The target is a polymerase beta nucleotidyltransferase domain-containing protein from an unclassified member of the Spirochaetota; the sequence may represent just one of its domains.

Target sequence: MDKILIDISKIIQRILSNNKVPLNKIILFGSRAKGTNFYNSDFDLLLMIEIKLNRTQKAVLAKKIRNELADLYLKNRITSGTDIIIRTPAEAEEFRSLAFSVTAQALKEGKVIWPLK

The binder is an 85-residue minibinder with this starting sequence: MDEKKAKRLLKKYFKIIDEEQDGYLVREEVKNLVRVVSKKMGVKDLKLVQYMASQVLNILGGETPTYEEVEAAFLQVMEQVEAAQ

Predicted starting complex, target first:
Amino acid sequence: MDKILIDISKIIQRILSNNKVPLNKIILFGSRAKGTNFYNSDFDLLLMIEIKLNRTQKAVLAKKIRNELADLYLKNRITSGTDIIIRTPAEAEEFRSLAFSVTAQALKEGKVIWPLK
Amino acid sequence: MDEKKAKRLLKKYFKIIDEEQDGYLVREEVKNLVRVVSKKMGVKDLKLVQYMASQVLNILGGETPTYEEVEAAFLQVMEQVEAAQ
């Protein structure tokens, strides 16, 4: 697996652990998962978590992750951004059948980048 | 460009794309909305659509913009793209 995806996964795991949010899996989706990306395409991530968070909690967590990943990208001369969706497995299942759902797209076309085994 | 059509399409697709149905979009939903509306407005150039989505997000800056904030940002980006022609 690409080294950058390993580093992304490690940062997300650390942040969620520090915030006491149990992480179920990390799913890469969008153009990078489909192999249709440009060199500077965003990393689109679905974080499956095991406790329910409200919108404010999700926003704070997502911003913290995006900020730390931006530092990782800068050090690796990567100009991409990161965008994050946070769902429990129950929420993800609820959205699976919705038209135009980003979560549904991530579940159908995404690739699990953590855990690997 | 047709601002009235853009507002009508944005109003239609906000509610469809807002998975949590709470009047806020996360950044991924904003990108999805921009892509859907831009294509229905006749923008066929994928690079331009991606540029528009990126610029909308840059204007918004936050993690959970409201429908109103997204609409304003989209219209601003449409105007910028028009002026560059």

The site on the target spans helices, strands and loops. It includes basic residues (Arg55, Lys58, Lys63, Arg66, Arg87), acidic ones (Asp42, Asp44, Asp83) and nonpolar ones (Phe38, Phe95, Phe100, Val102). All structures and binding effects here are computed, not measured, and may be mistaken. Each mutant of the binder is compared with the parent, the best design up to that point.

## I17V and E63Q

The I17V/E63Q mutant is predicted to bind far more loosely than the parent. In the parent, Ile17 of helix 1 only grazes the target's Phe100, while the loop residue Glu63 lies against the target's Ala59, Lys63 and Arg66 and forms a salt bridge with the last. The mutant cannot be placed reliably on the target. Loss of the charge is a plausible cause, but the two mutations are not separated.

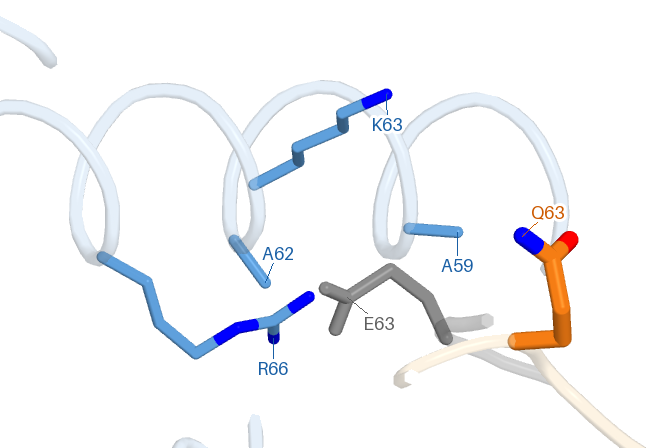
E63Q beside the target's Ala59, Ala62, Lys63 and Arg66, with the old side chain gray, the new one orange and target residues blue. Only one of the repeated predictions is pictured each time, with dashes for its possible hydrogen bonds; some don't hold up in repeat predictions, and the text doesn't count them.

## E63I

For the E63I mutant, predicted binding strength falls sharply. Again no reliable pose emerges, this time from a single mutation. Isoleucine offers hydrocarbon surface but cannot pair with the target's Arg66, which suggests that nonpolar contact is no substitute for the carboxylate.

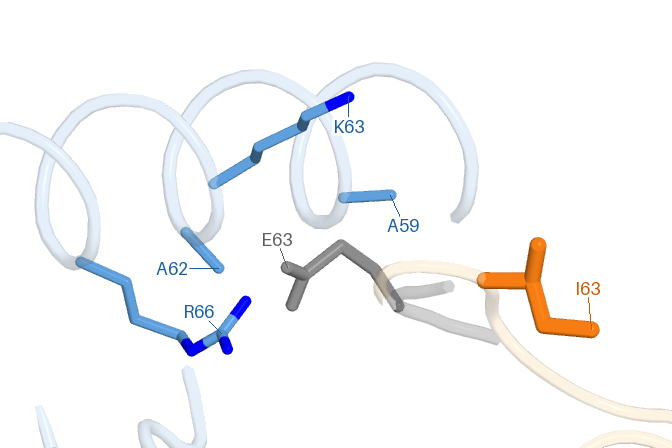
E63I laid onto the parent's pose, near the target's Ala59, Ala62, Lys63 and Arg66.

## V36E

Against the parent, V36E is expected to be the weaker binder. Val36, in helix 2, rests against the target's Phe100, and glutamate keeps that contact. The cost probably lies in bringing a charge, which prefers water, up against a nonpolar ring.

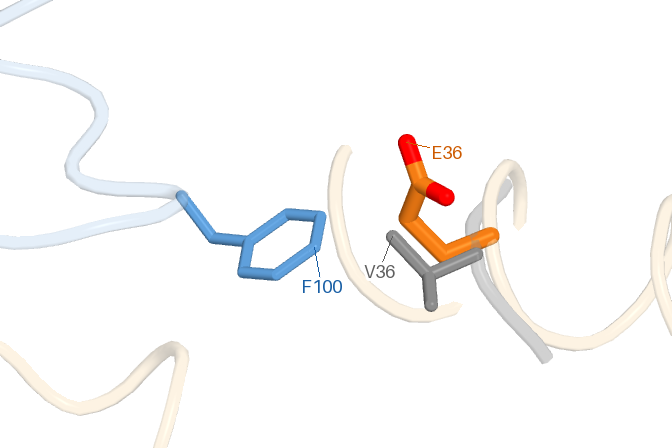
V36E and the target's Phe100.

## I16M

Were the binder to take on I16M, its predicted binding would improve. Both side chains reach from helix 1 to the target's Phe100. Flexible methionine may fit the ring better than β-branched isoleucine, although the contacts do not distinguish them. This mutant becomes the parent.

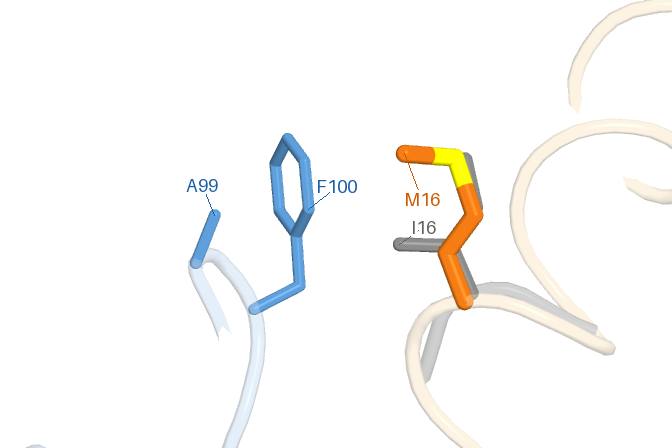
I16M beside the target's Ala99 and Phe100.

## E28S and N32L

With E28S and N32L in helix 2, the binder is expected to hold the target better. Glu28 lies against the target's Phe29, Asp44 and Asp83, crowding its charge against two others of the same sign; Ser28 is neutral and touches the target's Val102 instead. Leu32 gives up the hydrogen bond from Asn32 to the target's Phe100 backbone but keeps contact with Val102, which the binder's Glu29 now also meets. Reduced repulsion and a better nonpolar match may both contribute. Both mutations are carried forward.

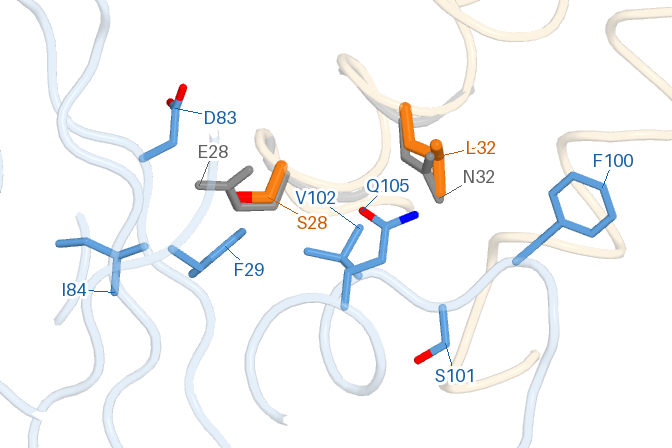
E28S and N32L among target residues including Phe29, Asp83, Phe100 and Val102.

## Y51F

The computed outcome of Y51F is no real change in binding. Neither ring at this helix 3 position makes lasting contact with the target, so the hydroxyl appears dispensable. The parent stays.

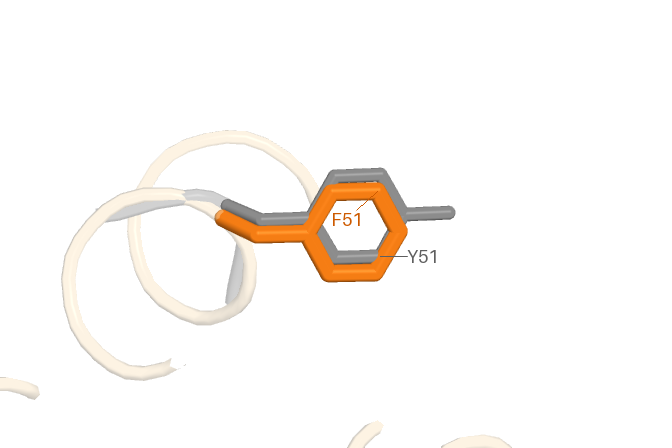
Y51F, with no target residue close enough to be drawn.

## R27Q and L32F

The R27Q/L32F mutant is modelled as a looser binder than the parent. Arg27, in helix 2, forms a salt bridge with the target's Asp83 while lying close to its like-charged Arg66; glutamine only brushes them. Phe32 reaches the target's Phe100 as well as Val102, but the binder's Lys31 and Glu63 lose some close contacts. The missing bridge, the bulkier ring or both could be responsible, and neither mutation is kept.

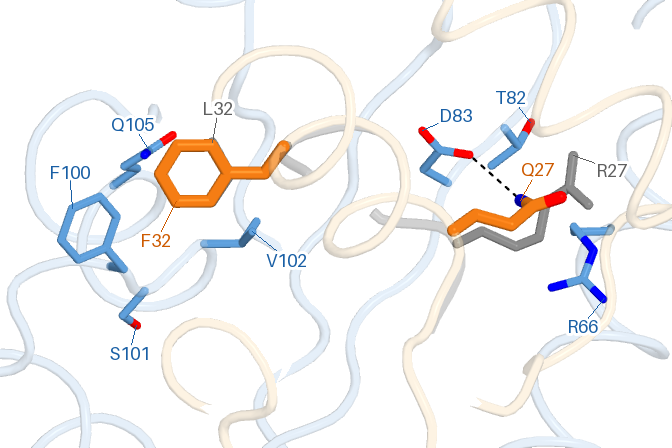
R27Q and L32F with target residues including Arg66, Asp83, Phe100 and Val102.

## L25D

For L25D, the computed strength of binding shrinks drastically. The loop residue Leu25 has no lasting contact with the target, yet the mutant has no dependable pose, so lost contacts cannot explain the result. Leucine may support the binder's own fold, which a charge could disturb.

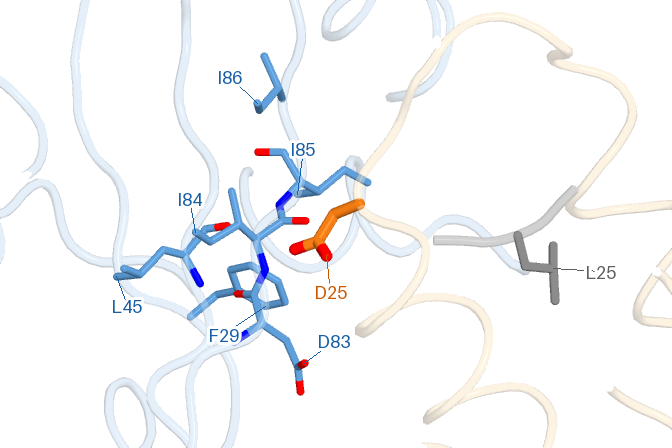
L25D laid onto the parent's pose, near target residues including Phe29, Asp83 and Ile85.

## K31R and V36N

Compared with the parent, K31R/V36N is predicted to be much the weaker binder. Lys31, in helix 2, forms salt bridges with the target's Asp42, Asp44 and Asp83; arginine keeps the charge but misses Asp44. Polar Asn36 scarcely reaches the target's Phe100. The binder's Asp22 gains contact with the target's Arg55, but either mutation could outweigh that, and both are dropped.

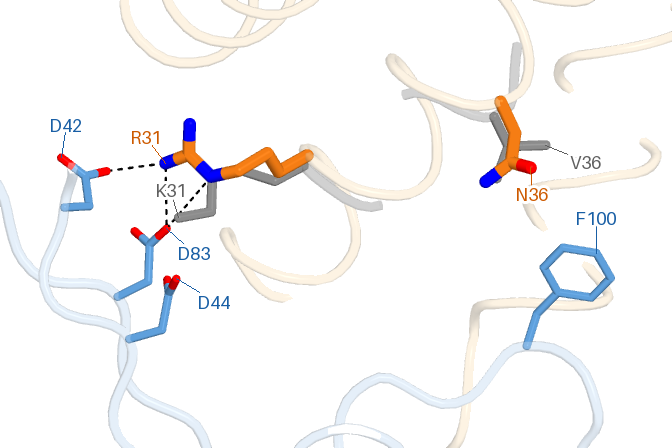
K31R and V36N with the target's Asp42, Asp44, Asp83 and Phe100.

## T64N

Were the binder to adopt T64N, predicted binding would stay about the same. Asparagine keeps this loop position's contact with the target's Arg55 and adds a hydrogen bond to it. The binder's Asp22 also settles against Arg55, while its Glu63 loses touch with the target's Lys63. An exposed hydrogen bond competes with water and may be worth little. The parent is unchanged.

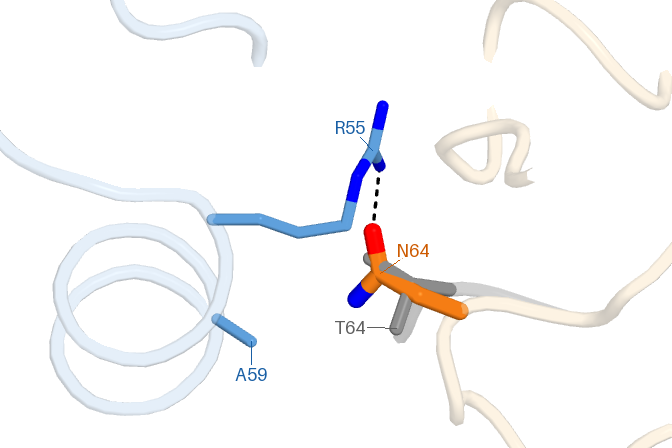
T64N beside the target's Arg55 and Ala59.

## M16L, E29Q, V34I and Y51F

If M16L, E29Q, V34I and Y51F are made together, the binder is expected to bind better. Leu16 still meets the target's Phe100. Gln29, in helix 2, stays against the target's Val102 but gives up the salt bridge from Glu29 to its Arg87. Positions 34 and 51 make no persistent target contact before or after.

Elsewhere, the binder's Glu20 moves against the target's Arg87 and Phe95, though also near its Glu91. The binder's Glu19 loses some contacts, and its Val36 leaves Phe100. These mixed changes do not explain the gain or single out a mutation. All four pass to the new parent.

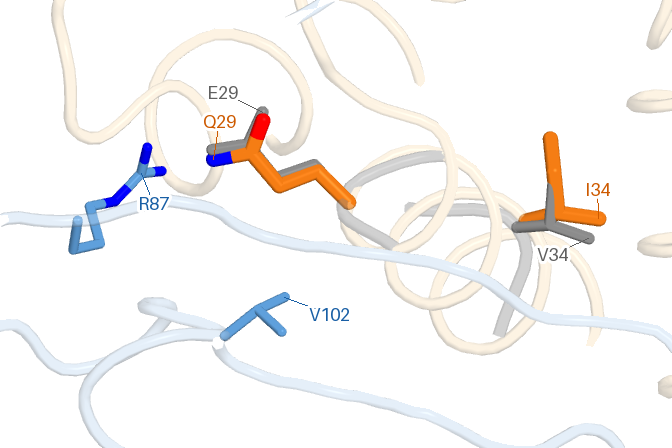
E29Q and V34I with the target's Arg87 and Val102.

## V36I and T64N

The predicted outcome of V36I with T64N is a gain in binding. The longer Ile36 restores contact with the target's Phe100, and Asn64 again hydrogen-bonds to its Arg55. The binder's Glu20 eases away from the target's Glu91 and lies less closely against Arg87. Since T64N alone made little difference in an earlier parent, isoleucine is the likelier contributor, but it is not tested alone. Both are retained.

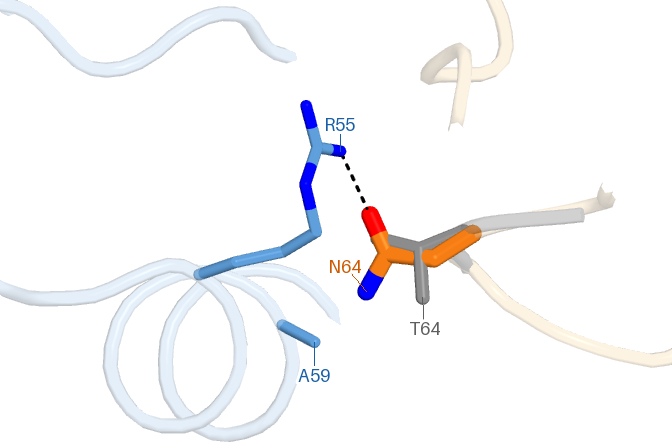
T64N with the target's Arg55 and Ala59.

## P65Y

The P65Y mutant is computed to bind more tightly than the parent. Neither residue at this loop position touches the target consistently, so the contacts offer no explanation. Removing proline may free the loop that carries the binder's Glu63 and Asn64. This mutant becomes the parent.

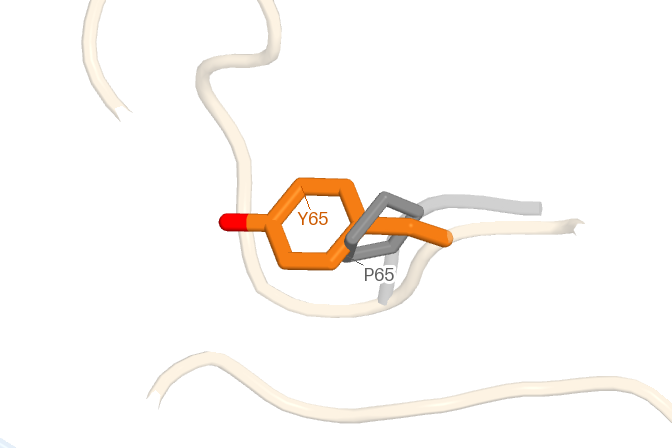
P65Y, with no target residue near enough to be drawn.

## Y13E and E19A

For Y13E/E19A, predicted binding strength drops steeply. In the parent, Tyr13 of helix 1 lies against the target's Phe100. The loop residue Glu19 forms a salt bridge with the target's Arg87, touches Phe95, and hydrogen-bonds to Ser101, Thr103 and the Val102 backbone. In the mutant, Glu13 loses hold of the target and Ala19 merely touches Phe100.

The pose shifts: the binder's Leu16 leaves Phe100, and its Glu20 abandons the target's Arg55 and Lys58 for Ser101 and Thr103. That move suggests this polar spot favors a carboxylate, although the loss cannot be divided between the mutations. Neither is kept.

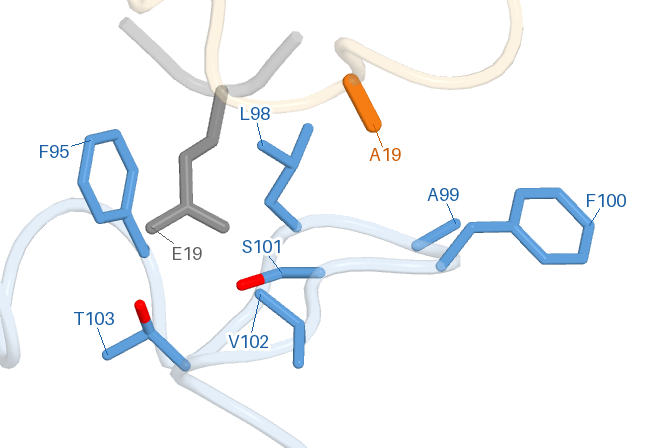
E19A among target residues including Phe95, Phe100, Ser101 and Thr103.

## R27D

Relative to the parent, R27D is predicted to be about as good a binder. Arg27 pairs with the target's Asp83 and sits near its Arg66; aspartate reverses this, pairing with Arg66 and sitting near Asp83. The binder's Lys31 also lies less closely against Asp83. Each charge has one attractive and one repulsive neighbor, so the exchange appears to balance. Arg27 stays.

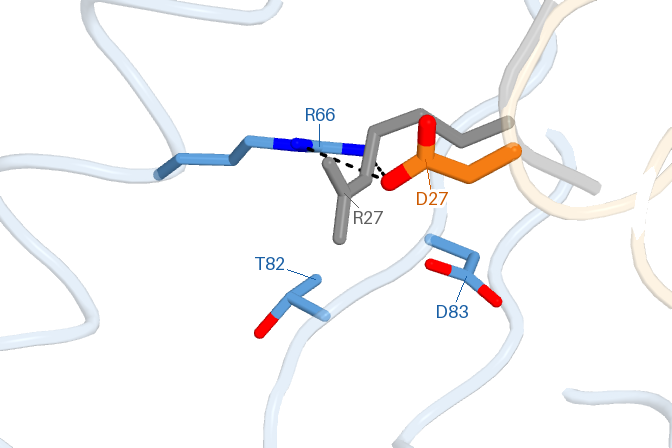
R27D with the target's Arg66, Thr82 and Asp83.

## L16M, Q29E, G62E and E63D

Were the binder to take on L16M, Q29E, G62E and E63D, the predicted result would be a large loss of binding. Met16 keeps contact with the target's Phe100, and Glu29 regains its bridge to Arg87. Glu62 forms a salt bridge with the target's Arg66, which Gly62 only skims, but the shorter Asp63 loses all the contacts of Glu63. The binder's Glu19 gains contacts while its Glu20 and Lys31 lose some.

Given the earlier results at position 63, shortening that side chain is a reasonable suspect, though the reversions or the loss of a flexible glycine could contribute. None is adopted.

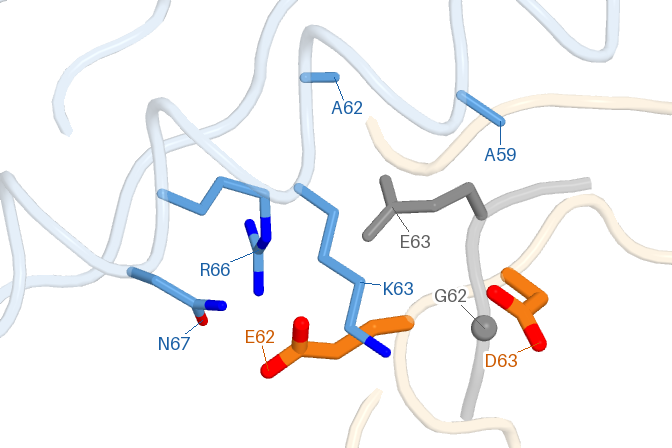
G62E and E63D near target residues including Ala59, Lys63 and Arg66.

## What the target favors

The best design is the P65Y mutant, which also carries I16L, E28S, E29Q, N32L, V34I, V36I, Y51F and T64N. It has a confidently modelled interface and is predicted to bind far better than the starting design.

Final sequence: MDEKKAKRLLKKYFKLIDEEQDGYLVRSQVKLLIRIVSKKMGVKDLKLVQFMASQVLNILGGENYTYEEVEAAFLQVMEQVEAAQ

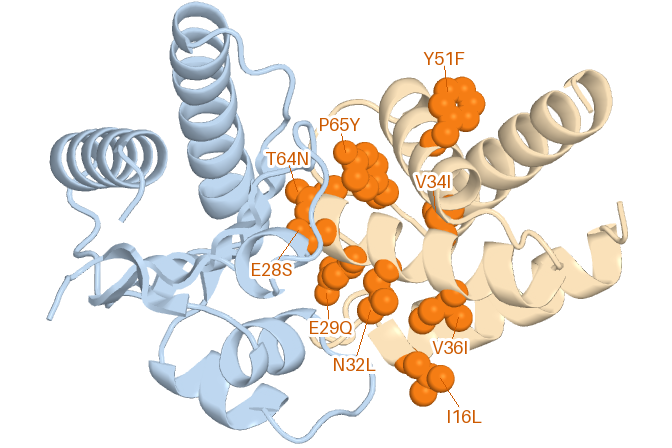
The final complex, with the target pale blue, the binder pale orange and side chains that differ from the start as orange spheres.

The predictions favor nonpolar cover for the target's Phe100 and Val102, supplied by the binder's Tyr13, Leu16, Leu32 and Ile36. Around this patch they favor well-placed charges: the binder's Glu19 at the target's Arg87, Ser101 and Thr103; Glu20 and Asp22 at the basic patch around Arg55; Lys31 at the three aspartates; and a full-length Glu63 at Arg66. Binder position 27 accepts either charge, while the better designs carry a small neutral residue at 28. The binder's Lys47 and Gln50 meet the target's Phe38 but are untested.

The predictions argue against polar or charged side chains at binder position 36, a charge at 25 and replacing Glu63, and they advise caution with Tyr13, Glu19 and Lys31, each changed only in a double mutant. An added hydrogen bond or salt bridge does not guarantee better predicted binding, and positions without direct target contact, such as 25 and 65, can still matter.